A binder for this site on bacterial para-aminobenzoate synthase component I had to solve a problem of mixed chemistry. The site centred on a helix where greasy leucine, alanine and isoleucine side chains lay among charged ones, with strands and loops to either side. Covering the nonpolar parts without stranding the polar ones was the difficulty. All structures and binding effects described here were computed, and none was measured.

Target sequence: MKNPTLIEPKSYNFLSINEFLTNFNDYYNKSIPFIFTIDFDIKHFYLEKLQNLITNDNVLFNFNGITNHSSMFKIDKNLYLKKFPIDYESYLKKFEIVQSHLKQGDSYLLNLTAPTKIETNLSLKEIYLLSNSKYKLYFYGIFTFFSPETFITIEDSIIKTHPMKGTIDSSIPNAKEVLLNDEKELAEHITVVDLLRNDLNMVSKKVTVTNFRYFSEINLNNKKIYQTSTEIVGNIKSSYQKNIAELIIRLLPAGSVTGAPKKKTVDIIKSVETYERFFYTGISGLFDGKILDTCVNIRYIEKTQDDLYYKSGGGITVYSNPINEYNELIEKVYVPISRNYKA

Starting binder sequence: MLSFEESKKKLKKIFKKIKKIFKKGDDDSDYMQEKFELILEFLKEMKTFKENFSEEKVKEVTKELRKQLKSDFDDDEDVYILLKKILDYV

Folding the sequences together gives this model.
Amino acid sequence: MKNPTLIEPKSYNFLSINEFLTNFNDYYNKSIPFIFTIDFDIKHFYLEKLQNLITNDNVLFNFNGITNHSSMFKIDKNLYLKKFPIDYESYLKKFEIVQSHLKQGDSYLLNLTAPTKIETNLSLKEIYLLSNSKYKLYFYGIFTFFSPETFITIEDSIIKTHPMKGTIDSSIPNAKEVLLNDEKELAEHITVVDLLRNDLNMVSKKVTVTNFRYFSEINLNNKKIYQTSTEIVGNIKSSYQKNIAELIIRLLPAGSVTGAPKKKTVDIIKSVETYERFFYTGISGLFDGKILDTCVNIRYIEKTQDDLYYKSGGGITVYSNPINEYNELIEKVYVPISRNYKA
Amino acid sequence: MLSFEESKKKLKKIFKKIKKIFKKGDDDSDYMQEKFELILEFLKEMKTFKENFSEEKVKEVTKELRKQLKSDFDDDEDVYILLKKILDYV
């Protein structure tokens, strides 16, 4: 006669903040490789040594080519993905509350998000394996993400961040020049760069802008998008050089997924969004023993009971159009797939 | 129908406001809306200026603005570097 075990779900027991800070700094200062993830609310912390994940089936990752699984995974299925987004009227009500706060000056920029229920022929792990991105993580059947967005990198006491603002469809004639010559896009980009420059000044010295408005390509559902970013660099303050975990916490939440000013904007987000972000728009990172490389947890799917939810959104300003922002939220609900499936 | 001197004075006035707002309120992201609006105003006025005046006159004005920027900031200040990018872009 078996007694049922009632310790479910098979969720990882997260670390306390003190356990996270202690373990992070111990491993970092000893050059021991590890991976970590932090939720949006800065309440759930996971951290594990890479050596303990070599044969793990519950935590899979690929961070900028550093991975714990074979590239020989075969998925003999085409991805089927059906979307059930928030209806426009419900989105518009939230958008109008945000706009009211922006117009009153309570915030300048606010990242407004919502979950989209999806139906698919693939499991969460299969979606992870199929996806192609700079940063991807699969976590205990609870969530996966496949993020294109670097948060910060740290090497030899040098911190870098790469604020991203401004995109254009690459198929537009002279697309790069069109984007570069758009005055509103330039003003918005400079404003975001200034915000991240101020953030870096909290934890580093001699902050400088080194590569202004450089282009990168992003695959977006069978088309290519050009995106502009700026590199900002700083020399980490001596008080943080042995306390990198505290440096990371000081910079959270990520400005690209909250807004400015951070504290007031987070309060508005929590009052307007009627769902829990959980690890969506948190951060994750991998330390290889020399370089700490971190991302923002976007392009994110979470399993709740038997349903899958793709979480997405965008930054709202006083100049934002609600139809355009709603359509963008929906357009972001996709999985970037290897070119081999397009042949 | 603004003259070269009137247009130049207008650009210099806007840029002076930009310099002032970037010196204030760096600590908590206050003034972000005003920074955006002033930058956008400057870029639009510079575009109009470029349409109305010769390349030589545009270079004269941007040279004067760069000189003002150097007089107000140290070369290694992060604010100087950022504002210089605004001038380099136009």

The binder had 90 residues, so every residue numbered above 100 belongs to the target. In the starting model, the binder's second helix laid Met32, Phe36, Ile39, Leu40 and Leu43 along the target helix, while its fourth helix ran from Asp78 to Tyr89 beside the target's strands. Each design was made from, and compared with, the best one so far, called the reference.

The first design combined L43N and K47G, and what they produced was far weaker predicted binding. In the binder's second helix, Leu43 had rested against the target's Glu183, Leu186 and Ala187, and Lys47 had formed a salt bridge with Glu183. The variant could not be placed confidently on the target. Losing nonpolar cover, losing the charge pair and putting flexible glycine in a helix were all plausible causes.

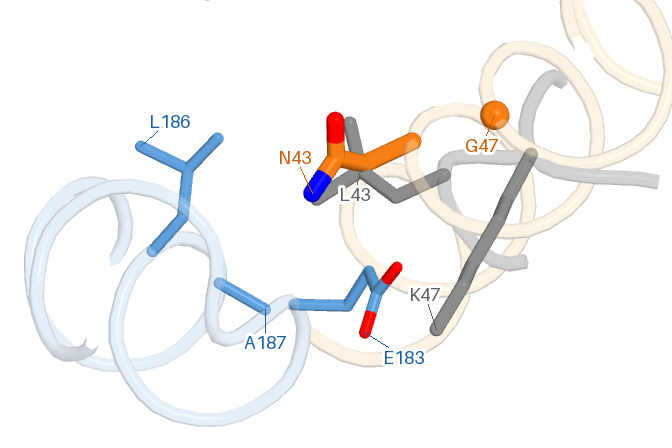
L43N and K47G laid onto the earlier pose near Glu183, Leu186 and Ala187, with old side chains gray, new ones orange and target residues blue. The close-ups each come from a single predicted structure, whose polar contacts are dashed; the text follows the consensus of the predictions, so the two can differ.

I39Y with I81V was predicted to render the binder more potent than the reference. Tyr39 kept isoleucine's packing on the target's Ala187 and Ile190 and added a hydrogen bond to Asp194. Tyrosine suits such a boundary, with a ring for the nonpolar surface and a hydroxyl for the acid beyond it. In the fourth helix, the smaller Val81 still touched Thr208. Neither mutation was tested alone, and both were carried forward.

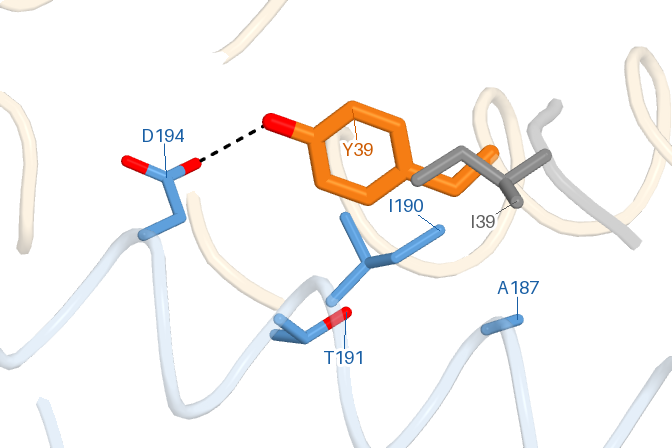
I39Y beside the target's Ala187, Ile190, Thr191 and Asp194.

Against the target, the design carrying F36I, L82R and Y89H performed far worse in prediction. It yielded no reliable pose. The binder's Phe36 had covered a patch between Tyr108, Ala187 and Tyr319, Leu82 had lain against Asp194 and Arg197, and Tyr89 had hydrogen-bonded to Arg213. An arginine at 82 might have been repelled by Arg197, but the three mutations could not be separated.

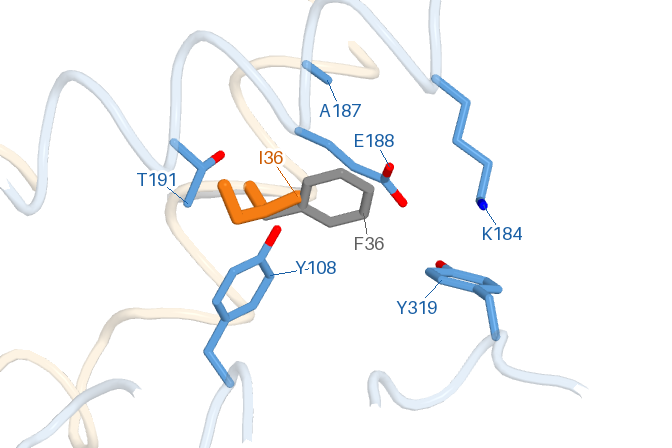
F36I laid onto the earlier pose among the target's Tyr108, Ala187, Glu188, Thr191 and Tyr319.

For F36H alone, the predicted binding outlook was neutral. His36 kept most of phenylalanine's packing and made hydrogen bonds to the target's Tyr108 and Thr191. It lost touch with Tyr319, as did the hydrogen bond from the binder's Glu37. The even trade suggested that this patch could accept a polar side chain. The reference kept Phe36.

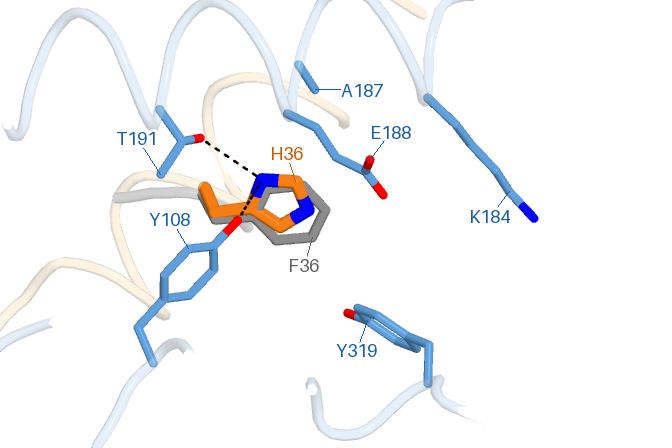
F36H among the target's Tyr108, Ala187, Glu188, Thr191 and Tyr319.

With D30M, M32W and E37Y, the modelled binder held the target far less firmly. Its position on the target was left uncertain. The binder's Met32 had fitted among Tyr108, Thr191, Asp194 and Leu195, where a rigid tryptophan may have been too bulky. The mutations also replaced Glu37, which had bonded to Tyr319, and Asp30, a loop residue that only grazed Pro261.

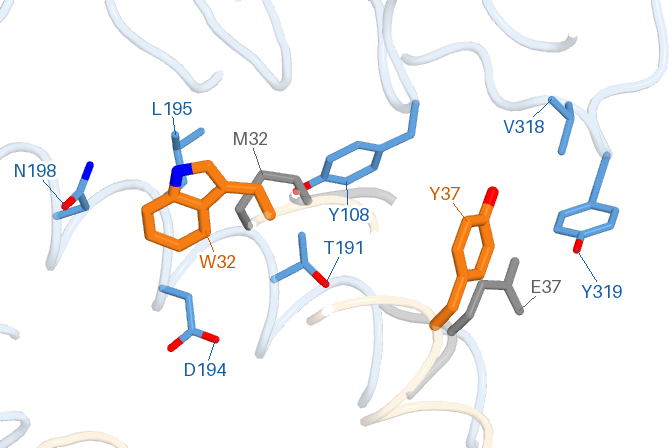
M32W and E37Y near the target's Tyr108, Thr191, Asp194, Leu195 and Tyr319.

When Y89I was introduced, predicted binding weakened. At the end of the binder's fourth helix, Ile89 still packed against the target's Leu186 and Phe212, but it neither touched nor hydrogen-bonded to Arg213. This single mutation showed that hydrophobicity was not enough here; the long, flat, polar-tipped tyrosine probably fitted the site better.

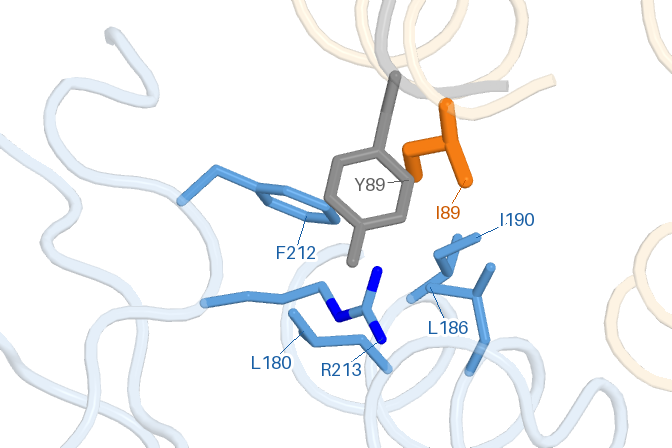
Y89I beside the target's Leu186, Phe212 and Arg213.

What D28H, Y39W and K47E produced was essentially unaltered predicted binding, and they were not kept. The binder's loop residue 28 gave up a salt bridge to Arg197. Trp39 covered Ala187 and Ile190 without bonding to Asp194, and Glu47 set a negative charge beside Glu183. Although Gln33 gained a hydrogen bond to Tyr319, the contacts did not explain such tolerance. None of the lost polar pairs appeared indispensable.

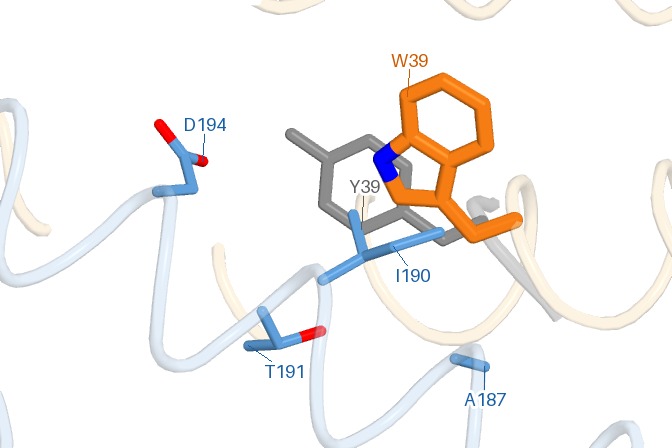
Y39W beside the target's Ala187, Ile190, Thr191 and Asp194.

F36E with Y89Q was predicted to render the binder far less potent. Glu36 hydrogen-bonded to the target's Tyr108, but brought its carboxylate close to that of Glu188. Gln89 retained only the contact with Phe212. Since uncharged histidine had been tolerated at 36, repulsion was a reasonable suspect, though the loss of Tyr89 probably contributed too.

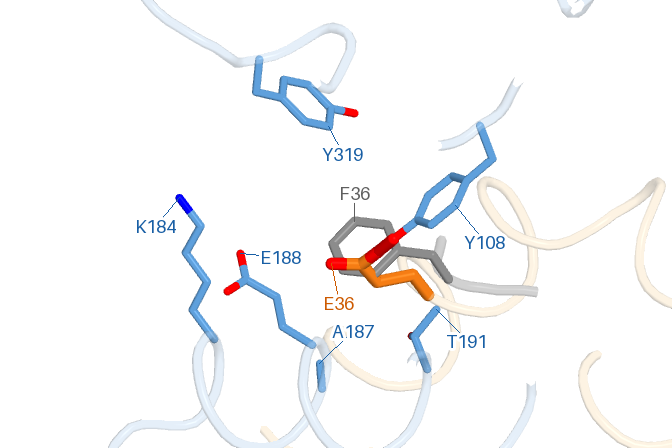
F36E among the target's Tyr108, Ala187, Glu188 and Thr191.

Against the target, the D28N and I86Q design was predicted to perform far worse than the reference. No dependable complex emerged. Asp28 had paired with the target's Arg197, but that bridge had already been lost once without apparent cost. Suspicion therefore fell on the fourth helix, where a polar amide replaced the Ile86 side chain that had packed against the target's Ile190.

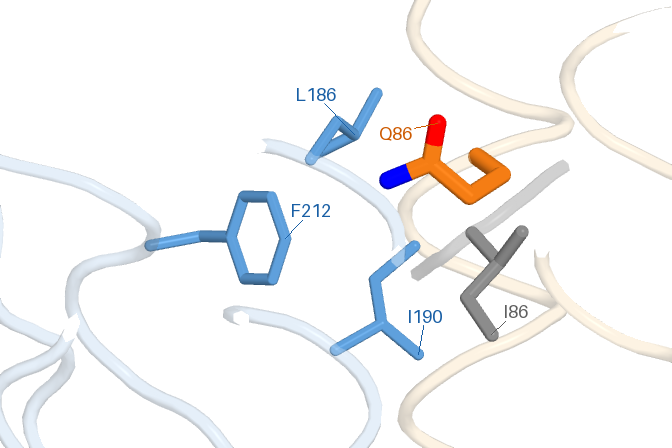
I86Q laid onto the earlier pose near the target's Leu186, Ile190 and Phe212.

For V81S, the predicted binding outlook was positive. Ser81 stayed against the target's Thr208 and added a hydrogen bond to the backbone of Val209. The binder's Leu82 also came to rest on Val209, and Lys85 on Thr210. An exposed strand offers backbone groups that a hydroxyl can satisfy and valine cannot, which probably explained the gain. This design became the reference.

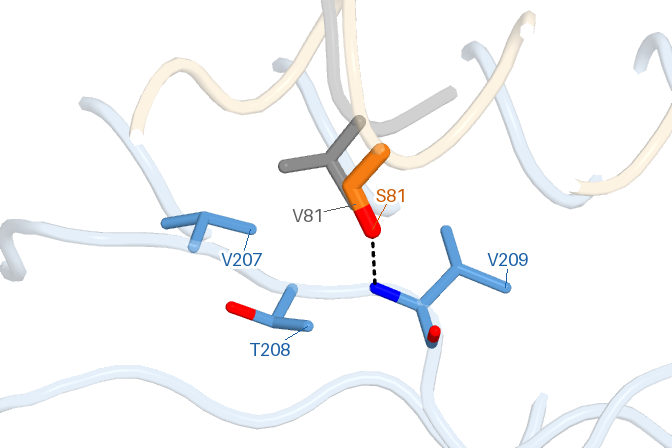
V81S beside the target's Val207, Thr208 and Val209.

With D30E, K44Q and I86N, the binder was predicted to hold the target far less firmly. The modelling did not settle on a trustworthy pose. The binder's Asp30 had barely reached Pro261, and Lys44 had leaned on Glu183. Once again an amide had displaced Ile86 from the target's Ile190, strengthening the inference that this contact needed to be nonpolar, without isolating it.

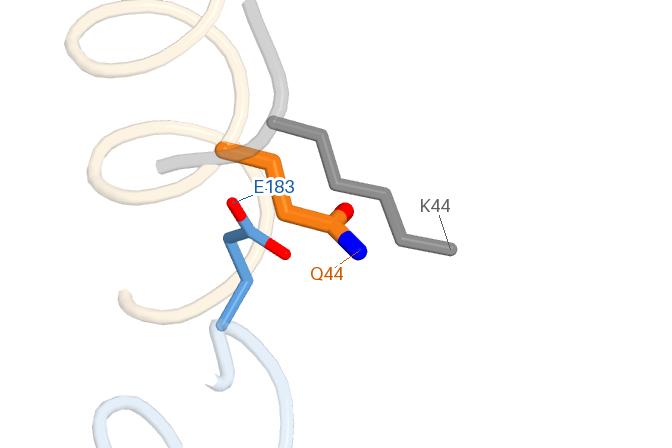
K44Q beside the target's Glu183.

When D28T, F36N and D78S were introduced together, predicted binding improved. Thr28 gave up the Arg197 salt bridge but removed a negative charge near the target's Asp194, and made a backbone hydrogen bond to Asn198. Asn36 bonded to Thr191 and the backbone of Ala187 while still touching Tyr108. Ser78 traded its predecessor's salt bridge for a hydrogen bond to Arg197, kept the bond to Asn201, and paired backbone to backbone with Val207. Small neutral side chains may have allowed a closer fit, as the binder's Asp30 now packed on Pro261 and Gln33 on Val318. The three shared the credit and entered the reference.

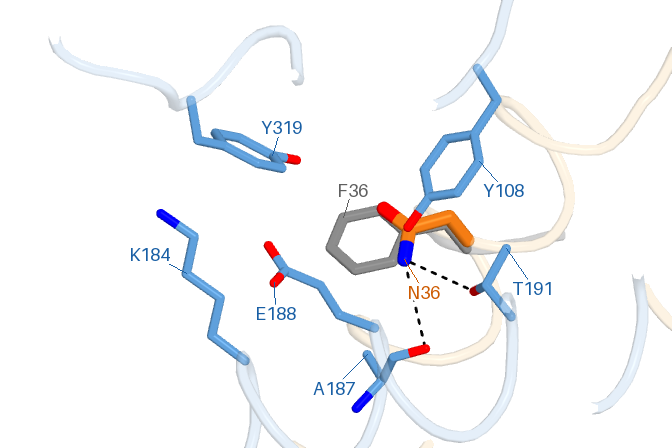
F36N among the target's Tyr108, Ala187, Glu188 and Thr191.

What M32I, K35R and Y89H produced was far weaker predicted binding. Branched Ile32 no longer reached the target's Asp194 or Ala260. Arg35 kept lysine's salt bridge to Asp194 but lost its packing there, and remained near the like-charged Arg197. His89 preserved tyrosine's contacts. The binder's Thr28, Asp30 and Gln33 all lost contacts, suggesting a disturbance around the start of the second helix.

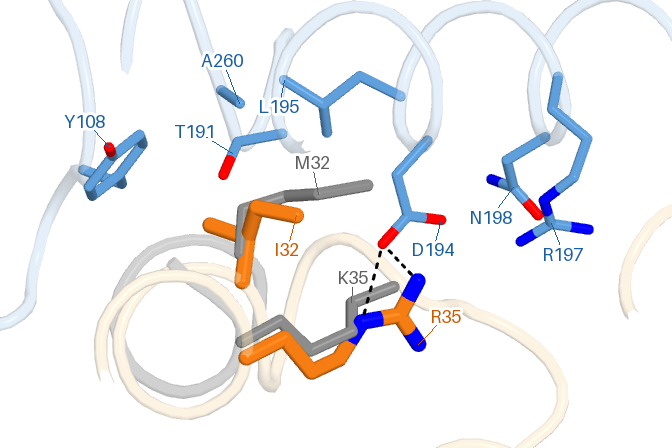
M32I and K35R near the target's Tyr108, Thr191, Asp194, Arg197 and Ala260.

D30K with V79M was predicted to render the binder less potent. In the loop, Lys30 only brushed the target's Pro261, on which aspartate had packed. Met79, in the fourth helix, made little more contact than valine had, skimming Asp194 and Arg197. The binder's Ser29 also left Pro261 and Met32 left Ala260, so the loop region seemed to have loosened.

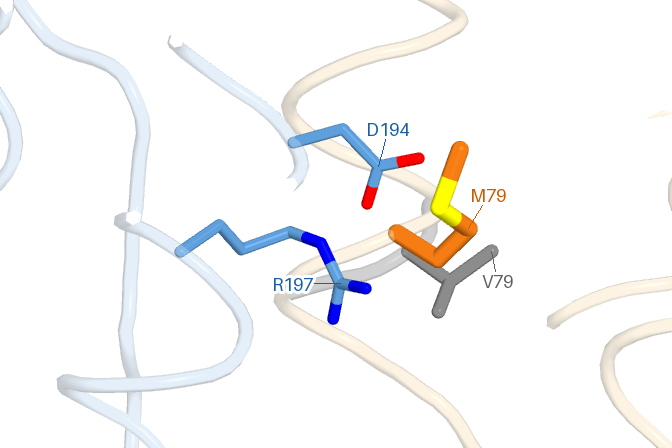
V79M near the target's Asp194 and Arg197.

Against the target, the M32I, L43V and Y89H design performed on par with the reference in prediction. Ile32 lost the target's Ala260, Val43 lost Ala187, and His89 touched only Phe212. Several loop contacts vanished too, while the binder's Leu82 gained Val193, so the contacts did not account for the even result. It did show that M32I and Y89H could be tolerated together, which made K35R a suspect in their earlier combination. The reference was unchanged.

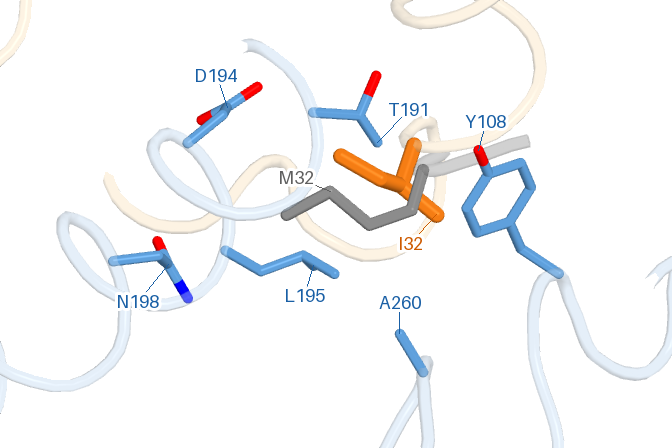
M32I among the target's Tyr108, Thr191, Asp194, Leu195 and Ala260.

For S29G, V79M and Y89H, the predicted binding outlook was negative. Gly29 barely met the target's Pro261, and the binder's Asp27 and Thr28 lost their hydrogen bonds to Asn198, perhaps because glycine made the loop more mobile. Met79 now packed on Arg197, and His89 kept the hydrogen bond to that arginine's counterpart at the far end of the site, Arg213, but neither was enough.

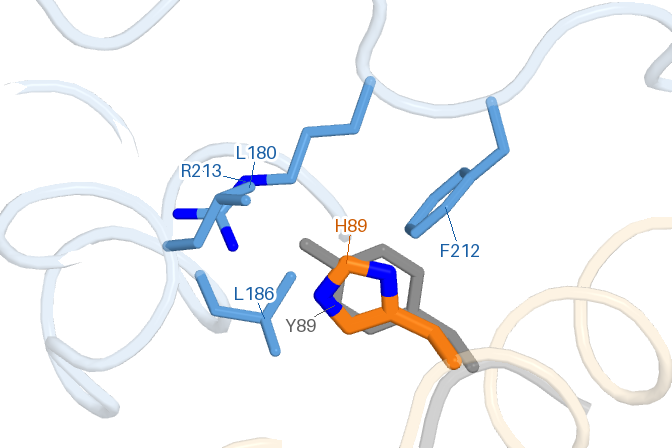
Y89H beside the target's Leu186, Phe212 and Arg213.

With V79M alone, the modelled binder held the target less firmly. Met79 hardly touched the target's Arg197, much like valine, yet the binder's Asp30, Met32 and Gln33 lost Pro261, Ala260 and Val318, respectively. The longer side chain may have acted indirectly, by shifting the binder's own packing. It could also have contributed to the losses in both earlier designs that contained it.

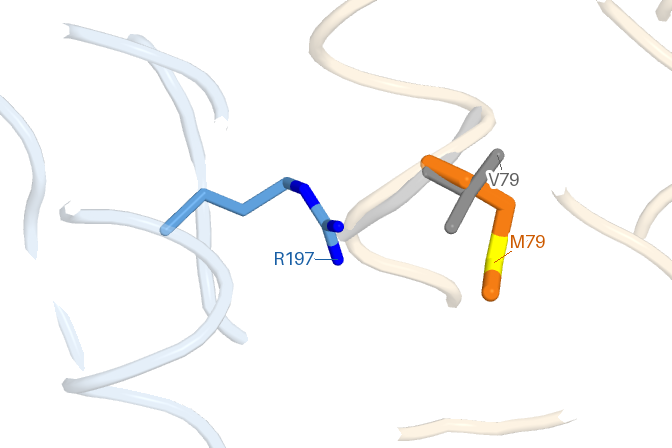
V79M near the target's Arg197.

The best design overall was thus the one that added D28T, F36N and D78S to Tyr39 and Ser81. It had a confidently modelled interface and was predicted to bind far better than the starting binder.

Final binder sequence: MLSFEESKKKLKKIFKKIKKIFKKGDDTSDYMQEKNELYLEFLKEMKTFKENFSEEKVKEVTKELRKQLKSDFDDDESVYSLLKKILDYV

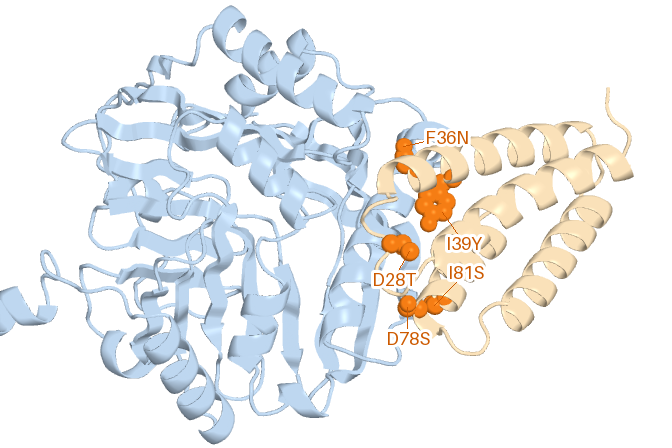
The final complex, with the target pale blue, the binder pale orange and side chains that differ from the start as orange spheres.

For this target, the predictions favored nonpolar cover over Leu186, Ala187 and Ile190, supplied by binder residues 39, 43 and 86. That meant an aromatic ring at 39, leucine or possibly valine at 43, and isoleucine at 86. Around this core they favored neutral hydrogen-bonding side chains: serine at 81 for the backbone of Val209, which was the clearest single gain, and, as a group, threonine at 28, asparagine at 36 and serine at 78. Tyrosine suited 89, beside Phe212 and Arg213, with histidine sometimes tolerated. The best design also kept Met32, Lys35 and Leu82 around Asp194, and a loop seated against Asn198 and Pro261.

The predictions disfavored methionine at 79 and isoleucine at 89, each tested alone. On the weaker evidence of combined mutations, they also argued against amides at 43 and 86, an acid at 36, tryptophan at 32, arginine at 35 or 82, and glycine at 29.